How does an antibody grip a surface that mixes aromatic rings, charges of both signs and exposed loop backbone? YukD, a ubiquitin-like protein from Bacillales, poses this problem: a binder has to cover its nonpolar patches while making up for the water that polar groups lose on contact.

Target sequence: MYIEVTVDLSHYDAEEFDLRLSDFHSIKKMIDIAWQARSISERQREGHWVRVVNKQTAFPGYLTLAECGITTGDRLEIL

Starting antibody Fv: VH: QVQLLESGAVLARPGTSVKISCKASGFSIRNNIVHWVKQRPGQGLEWIGGNLPPNRLEMYDPKFQGRVTITADTSTSTVFMELSSLRSEDTAVYYCAREEPDHLEYWGQGTLVTVSS VL: DIQMTQSPSSLSASVGDRVTITCKASQDIDDVLSWYQQKPEKAPKSLIYYANTLQDGVPSRFSGSGSGTDYTLTISSLQPEDFATYYCLQMDSRLHTFGGGTKVEIK

Modelled complex:
Amino acid sequence: MYIEVTVDLSHYDAEEFDLRLSDFHSIKKMIDIAWQARSISERQREGHWVRVVNKQTAFPGYLTLAECGITTGDRLEIL
Amino acid sequence: QVQLLESGAVLARPGTSVKISCKASGFSIRNNIVHWVKQRPGQGLEWIGGNLPPNRLEMYDPKFQGRVTITADTSTSTVFMELSSLRSEDTAVYYCAREEPDHLEYWGQGTLVTVSS
Amino acid sequence: DIQMTQSPSSLSASVGDRVTITCKASQDIDDVLSWYQQKPEKAPKSLIYYANTLQDGVPSRFSGSGSGTDYTLTISSLQPEDFATYYCLQMDSRLHTFGGGTKVEIK
């Protein structure tokens, strides 16, 4: 299923953006897309984890967006 | 303080089941993945599986799939691991551990399960 | 699944020695590797995560290095309390894999 999320890159001083992608993708793949989209060269500080801000839960990069219950309208803070 | 307290040692016969518990304090099991790790006497560590109850996320090593069930009771802040059709090679210490970014920082004290005829 | 080959399986060393333990993954694990210390009849203790980040309260003589498939734990000057078994763990894949362990014994 295609979903649309807000990618929060504030920990890396980069502009947030809305991203539409399949929820079959892993969190790690979503992070790779964000790094490319904002030309971030810095290594991730907290591994490949994201926090779903509106759900107060953090998830590891090996899970898919679907497995985390991530859906359209969610805000993803890259750690 | 974050703590994981496991249930006491178990002596079981082959072919039966065991269910061990891991009571969490200082954090919510609704927001944190708890894993289970096996260690046979004198042997190394082996990952069994993990769960996150609100997401119905259940992960199992294929070697244990079909014999292990990881469940949780969020009202008592307790995670359970049930292992069925016990065999002698299931004699081991079983640890629960909470996942942090890319590591397992908080561990239970371990539960010895002894399977003997 | 990802295989983790840890070496050596055991070593003998003296207090003050530099000790090096390696883990090799069967595929790139993108720095998602952690190191644990375990003493007899105790739960493992986290030392290092994300390849090279030292856990709070762990002495600075412990360090991690490596990337891709090859990772190393170094103890710069072995102390009496460091005699233990050490494990690596990859959590890059859904199916997590420990290395086989390295027993560090007093010489």

Every structure here is computed, and every gain, loss or tie is a calculated estimate rather than a measurement. Numbering is sequential along each chain. Antibody residues are marked heavy-chain or light-chain, and all others belong to the target. Each variant is built on and compared with the baseline, the best design so far.

The first variant combines heavy-chain D102P with light-chain Y50L, D92E and S93A. In CDR-H3, heavy-chain D102 hydrogen-bonds to W49. Light-chain Y50, in CDR-L2, lies along R43, Q44, R45 and G47, with hydrogen bonds to R43 and the Q44 backbone. In CDR-L3, light-chain D92 forms a salt bridge with K28 and light-chain S93 grazes Y62. Introduced into this binder, the set is a predicted setback for binding. The proline rests against W49 without the hydrogen bond, the leucine reaches only E46 and G47, the glutamate keeps the salt bridge, and the alanine makes no lasting contact. Reduced loop coverage and lost hydrogen bonds are plausible causes, though the mutations cannot be separated.

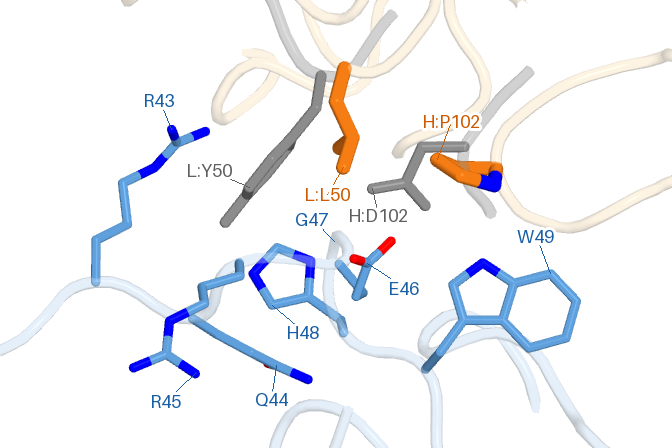
Light-chain Y50L and heavy-chain D102P beside target residues R43 to W49, with old side chains gray, new ones orange and the target blue. Here and below, any dashes link polar atoms that lie close in one sampled model; the description keeps to bonds found in a majority of the models.

Next is light-chain D31N, in CDR-L1, where the aspartate forms a salt bridge with R43. The way I see it, the model makes D31N a loss for binding. The asparagine only brushes R43. Since its size is nearly unchanged, the missing negative charge is the likely reason.

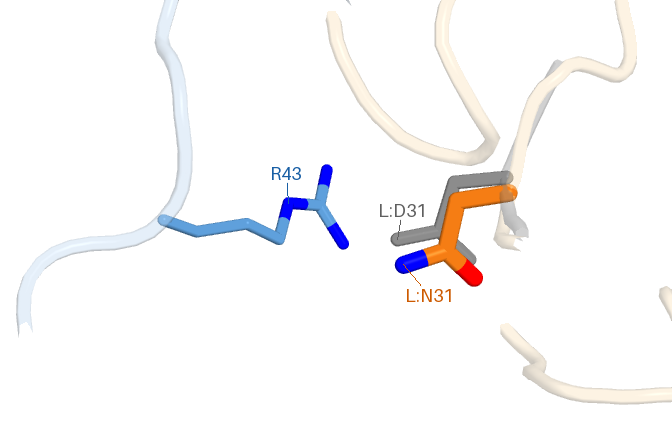
Light-chain D31N beside target R43.

Heavy-chain L52F and P54I both fall in CDR-H2, where the leucine leans on F59 and the proline has no consistent contact. Once this variant is adopted, the binder is predicted to bind the target more tightly. The phenylalanine spans T57, F59 and L63, and the isoleucine also meets T57. Heavy-chain N31 trades its hydrogen bond to T57 for one to the Q56 backbone. Fuller nonpolar coverage of this strand probably outweighs some lost contact with Y62, and the pair enters the baseline together.

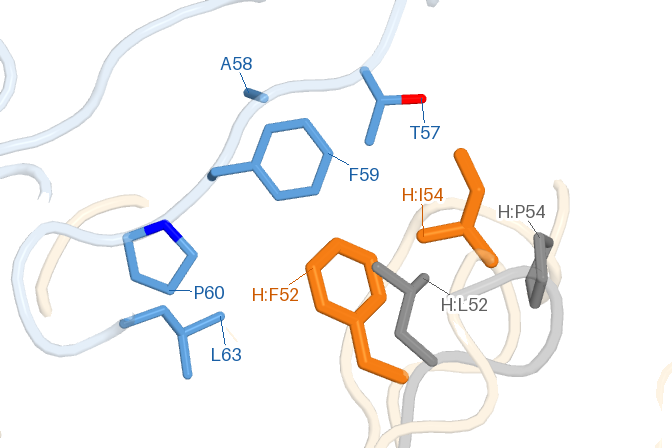
Heavy-chain L52F and P54I with target T57, F59 and L63.

Heavy-chain D102E lengthens an aspartate that now touches G47 and hydrogen-bonds to W49 and the H48 backbone. The entry for D102E lists its predicted effect on binding as favorable, and it is carried forward. The glutamate keeps the G47 and H48 interactions but gives up the bond to W49, so the contacts do not explain the gain. The longer side chain may reach the backbone with less strain.

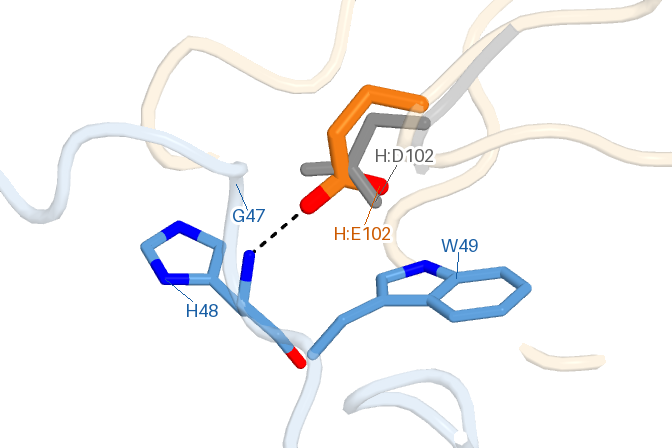
Heavy-chain D102E with target G47, H48 and W49.

The next variant joins heavy-chain N55S and E100I to light-chain T53R and L95P. Heavy-chain N55 hydrogen-bonds to the E67 backbone and rests on C68, while heavy-chain E100 skims W49. Light-chain T53 skims R43, and light-chain L95 makes no regular contact. With these mutations, the binder is expected to bind more tightly. The serine bonds to the backbone of both E67 and C68. The arginine bonds to the R45 backbone and lies against E46, despite coming near the positive R43. Neither the isoleucine nor the proline engages the target, but heavy-chain E99 and P101 settle against P60. The added backbone hydrogen bonds may account for the gain, and all four mutations join the baseline.

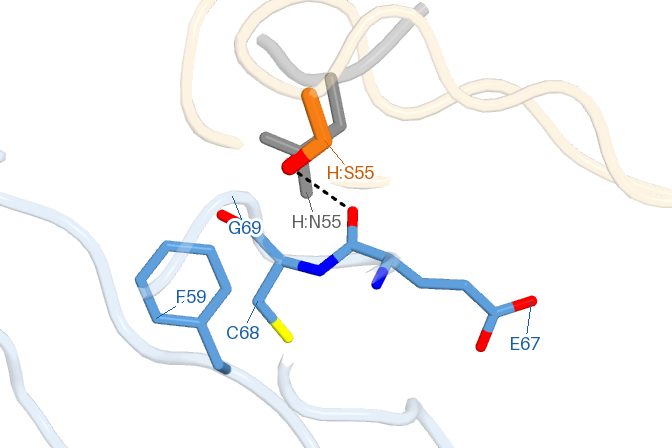
Heavy-chain N55S with target F59, E67 and C68.

Heavy-chain S55E comes with light-chain D31K, Y50P and R53L. The serine holds the backbone at E67 and C68, the aspartate pairs with R43, the tyrosine covers the loop from R43 to H48, and the arginine meets R45 and E46. In the calculation, this binder underperforms the baseline by a wide margin. No reliable bound arrangement emerges, so new contacts cannot be read. Placing lysine near R43 and glutamate near E67 would invite repulsion, and proline removes the ring that covers the loop.

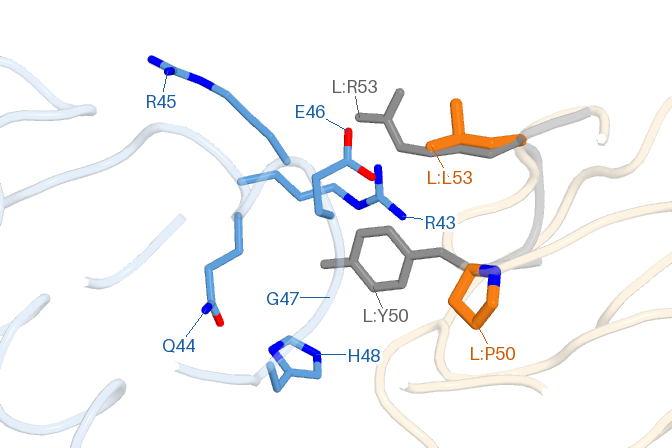
Light-chain Y50P and R53L, overlaid on the baseline pose, with target residues R43 to H48.

Light-chain S93T adds a methyl group to a serine that only grazes Y62. Introduced into this binder, S93T is a neutral change for predicted binding, and the serine stays. The threonine has no persistent contact, which suggests that this side chain contributes little. Heavy-chain S55 loses its bond to C68 without apparent cost.

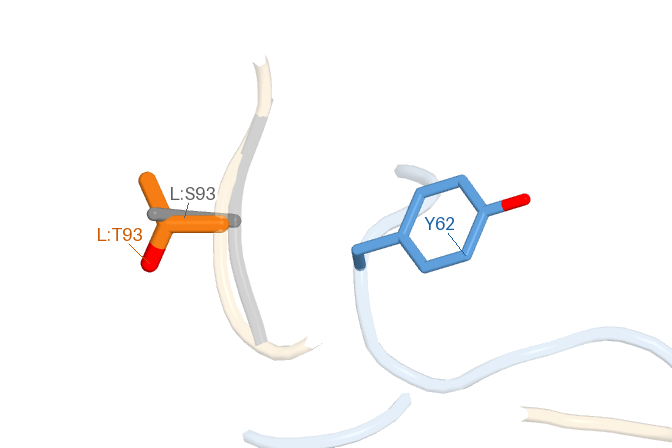
Light-chain S93T near target Y62.

Light-chain R94G removes a CDR-L3 side chain that lies against Y62 and forms a salt bridge with E67; the residue also hydrogen-bonds to the Y62 backbone. As I read the prediction, R94G is a large loss for binding. The model cannot place the binder with confidence. Arginine probably serves both the ring and the acid, which glycine cannot do, and glycine may also loosen the loop.

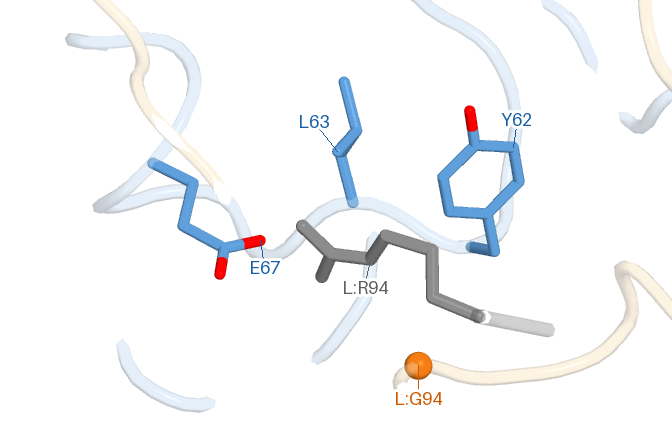
Light-chain R94G with target Y62, L63 and E67.

Heavy-chain E102W is combined with light-chain V32P, Y50F and H96L. The glutamate now bonds to the backbone of H48 and G61 and touches H48 and P60. The valine contacts H48, the tyrosine covers R43 to H48, and the histidine sits against Y62. With this variant in place, the binder is predicted to bind far more loosely. The tryptophan lies against W49 and L79 without the backbone bonds. The proline scarcely reaches H48 and the phenylalanine meets only E46, though the leucine keeps Y62. Light-chain D30 also comes near the like-charged target D32. The bulky tryptophan may push the binder off the loop, but it is not tested alone.

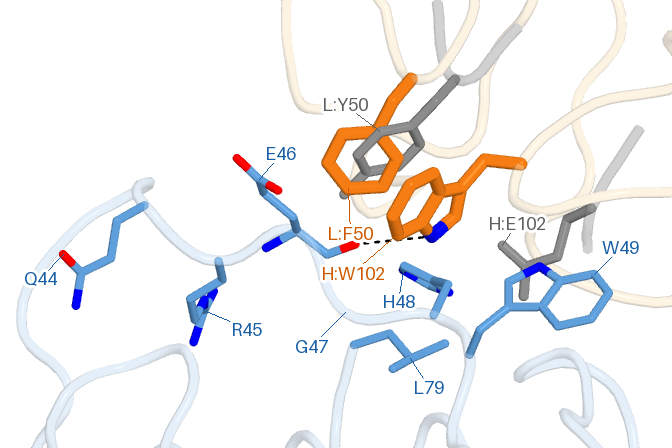
Light-chain Y50F and heavy-chain E102W with target residues Q44 to W49 and L79.

Light-chain D31Q and R94I replace the aspartate paired with R43 and the arginine that engages Y62 and E67. The entry for this pair lists its computed effect on binding as strongly unfavorable. No dependable complex is obtained. Both salt bridges become impossible, and the result agrees with the earlier single mutations that removed each charge.

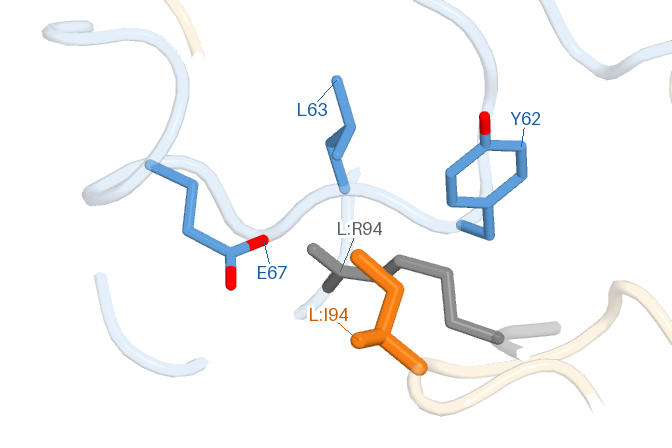
Light-chain R94I with target Y62, L63 and E67.

Heavy-chain P101A accompanies light-chain D30A, Y50D and D92G. The proline sits against W49 and P60, and the tyrosine covers the R43 loop. Both aspartates pair with K28, and light-chain D30 also touches H48 and hydrogen-bonds to it through the backbone. With this set, the binder is expected to bind much less tightly. Its position on the target is unresolved. Stripping K28 of its partners while shrinking two ring-shaped side chains probably removes too much at once.

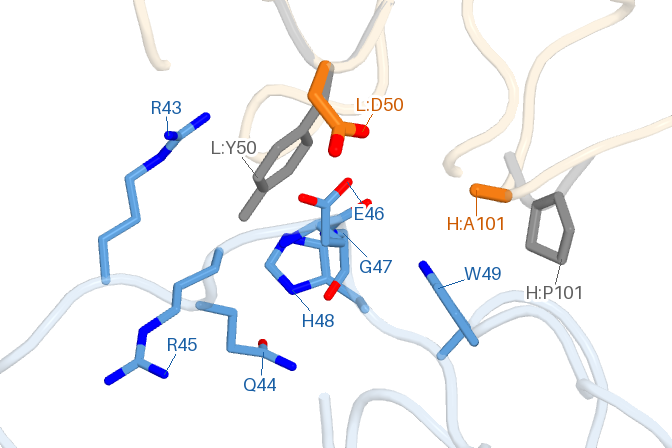
Light-chain Y50D and heavy-chain P101A, overlaid on the baseline pose, with target residues R43 to W49.

Light-chain S93A, now on its own, removes the hydroxyl from the serine at the edge of Y62. The binder with S93A matches the baseline in predicted binding, and the mutation is not kept. Alanine makes the same glancing contact. The hydroxyl seems dispensable, so the first variant's setback more likely comes from its other mutations.

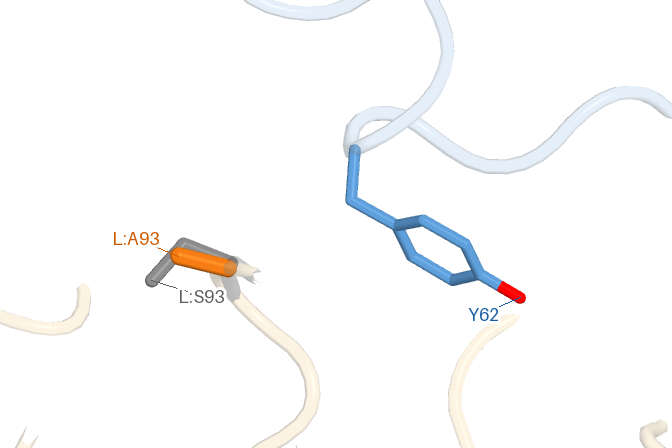
Light-chain S93A near target Y62.

Heavy-chain E99W replaces a CDR-H3 glutamate that rests against P60 and Y62 and hydrogen-bonds to Y62. Introduced into this binder, E99W is a major predicted setback for binding. The model finds no trustworthy way to seat it. Tryptophan is probably too large for this central position, and it cannot accept a hydrogen bond as a carboxylate does.

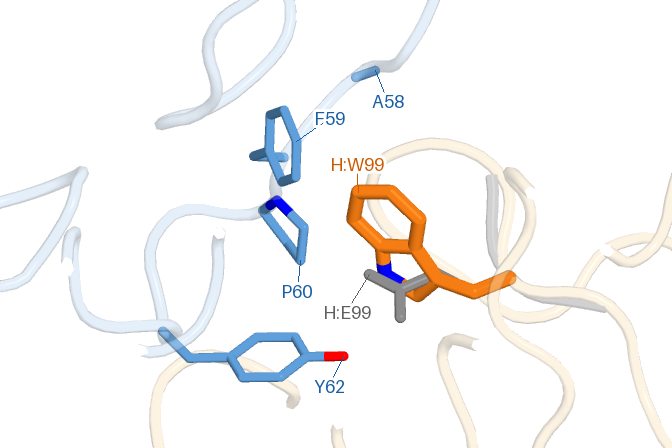
Heavy-chain E99W, overlaid on the baseline pose, with target F59, P60 and Y62.

Heavy-chain F52S and S55L come with light-chain D30Y and R53P. The phenylalanine covers T57, F59 and L63, and the serine bonds to the E67 and C68 backbone. The aspartate engages K28 and H48, and the arginine R45 and E46. To my eye, the modelled result is a loss for binding. The new serine and proline make no sustained contact. The leucine touches F59 and C68 without hydrogen bonds, and the tyrosine leans on K28 without a salt bridge. The added nonpolar contacts apparently cannot replace what is lost.

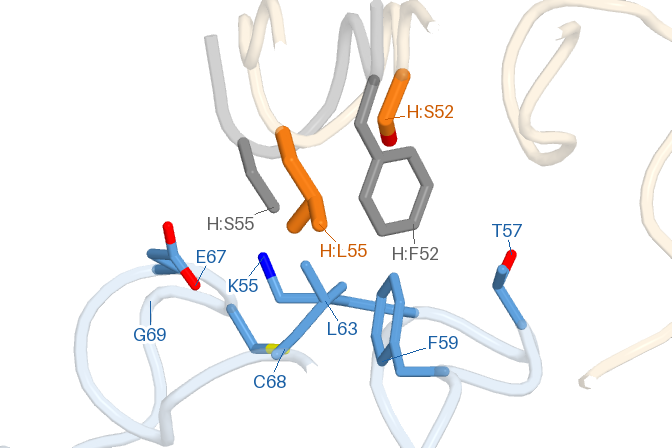
Heavy-chain S55L and F52S with target T57, F59, L63, E67 and C68.

Light-chain Y50F, taken alone, removes the hydroxyl from the tyrosine that covers R43 to H48 and hydrogen-bonds to R43 and the Q44 backbone. Once this variant is in place, the binder is predicted to bind about as before, so the baseline keeps its tyrosine. Phenylalanine loses the Q44 bond but retains the loop coverage and its own backbone bond to R43. The ring seems to matter more than the hydroxyl, and Y50F by itself does not explain the large loss in the variant with heavy-chain E102W.

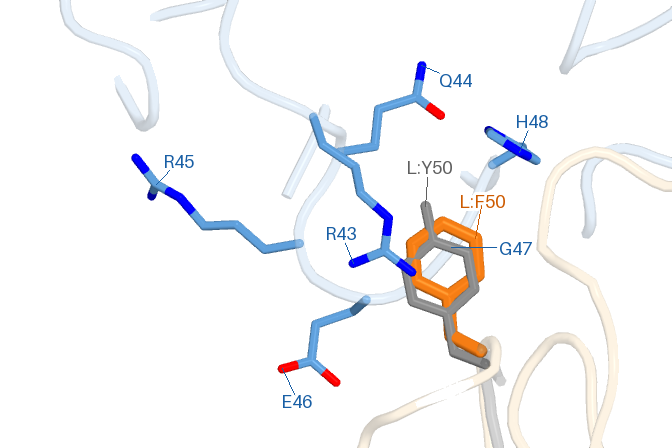
Light-chain Y50F with target residues R43 to H48.

Heavy-chain N31L, S55T and L57P are combined with light-chain D92M. The asparagine, in CDR-H1, bonds to the Q56 backbone and touches T57. The serine holds E67 and C68, the leucine lies on L63 and E67, and the aspartate pairs with K28. The entry for this variant lists its predicted effect on binding as very unfavorable. No convincing placement is found. Losing a hydrogen bond and a salt bridge may contribute, as may a proline that distorts CDR-H2.

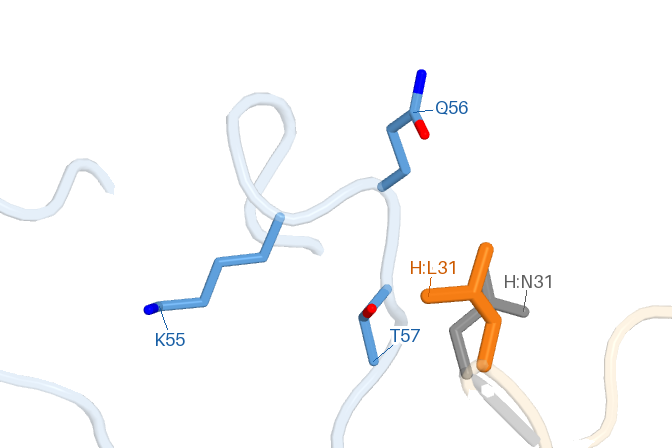
Heavy-chain N31L, overlaid on the baseline pose, with target K55, Q56 and T57.

The best design overall carries heavy-chain L52F, P54I, N55S, E100I and D102E with light-chain T53R and L95P. Its interface is modelled with confidence, and its predicted binding is far better than that of the starting antibody.

Final sequence: VH: QVQLLESGAVLARPGTSVKISCKASGFSIRNNIVHWVKQRPGQGLEWIGGNFPISRLEMYDPKFQGRVTITADTSTSTVFMELSSLRSEDTAVYYCAREIPEHLEYWGQGTLVTVSS VL: DIQMTQSPSSLSASVGDRVTITCKASQDIDDVLSWYQQKPEKAPKSLIYYANRLQDGVPSRFSGSGSGTDYTLTISSLQPEDFATYYCLQMDSRPHTFGGGTKVEIK

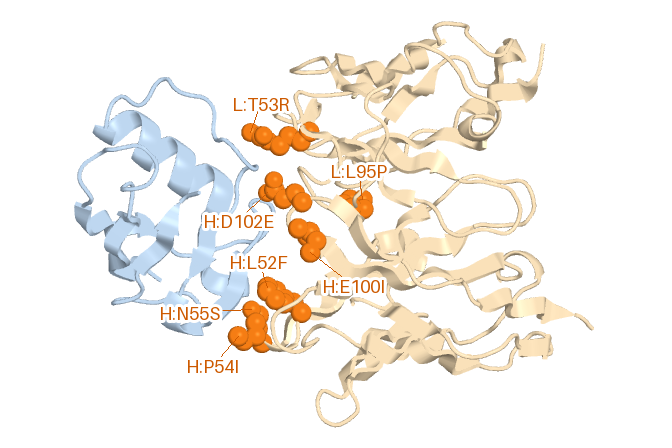
The final complex, with the target pale blue, the binder pale orange and side chains that differ from the start as orange spheres.

For this target, the predictions favor nonpolar cover surrounded by matched charges and hydrogen bonds to backbone. The clearest preferences, each tested by a single mutation, are an acid at light-chain 31 facing R43, arginine at light-chain 94 across Y62 and E67, and glutamate at heavy-chain 99 and 102 beside the loop from H48 to Y62. The R43 to H48 loop appears to suit an aromatic ring at light-chain 50, either tyrosine or phenylalanine.

Evidence from grouped mutations is less certain. It favors large hydrophobic side chains at heavy-chain 52 and 54 over the T57, F59 and L63 patch, a small hydrogen-bonding residue at heavy-chain 55, arginine at light-chain 53, and acids at light-chain 30 and 92 for K28. Light-chain 93 tolerates serine, threonine or alanine. The predictions argue against neutralizing or reversing the salt-bridging charges, shrinking the rings that cover the target, and putting tryptophan in place of the contacting CDR-H3 glutamates.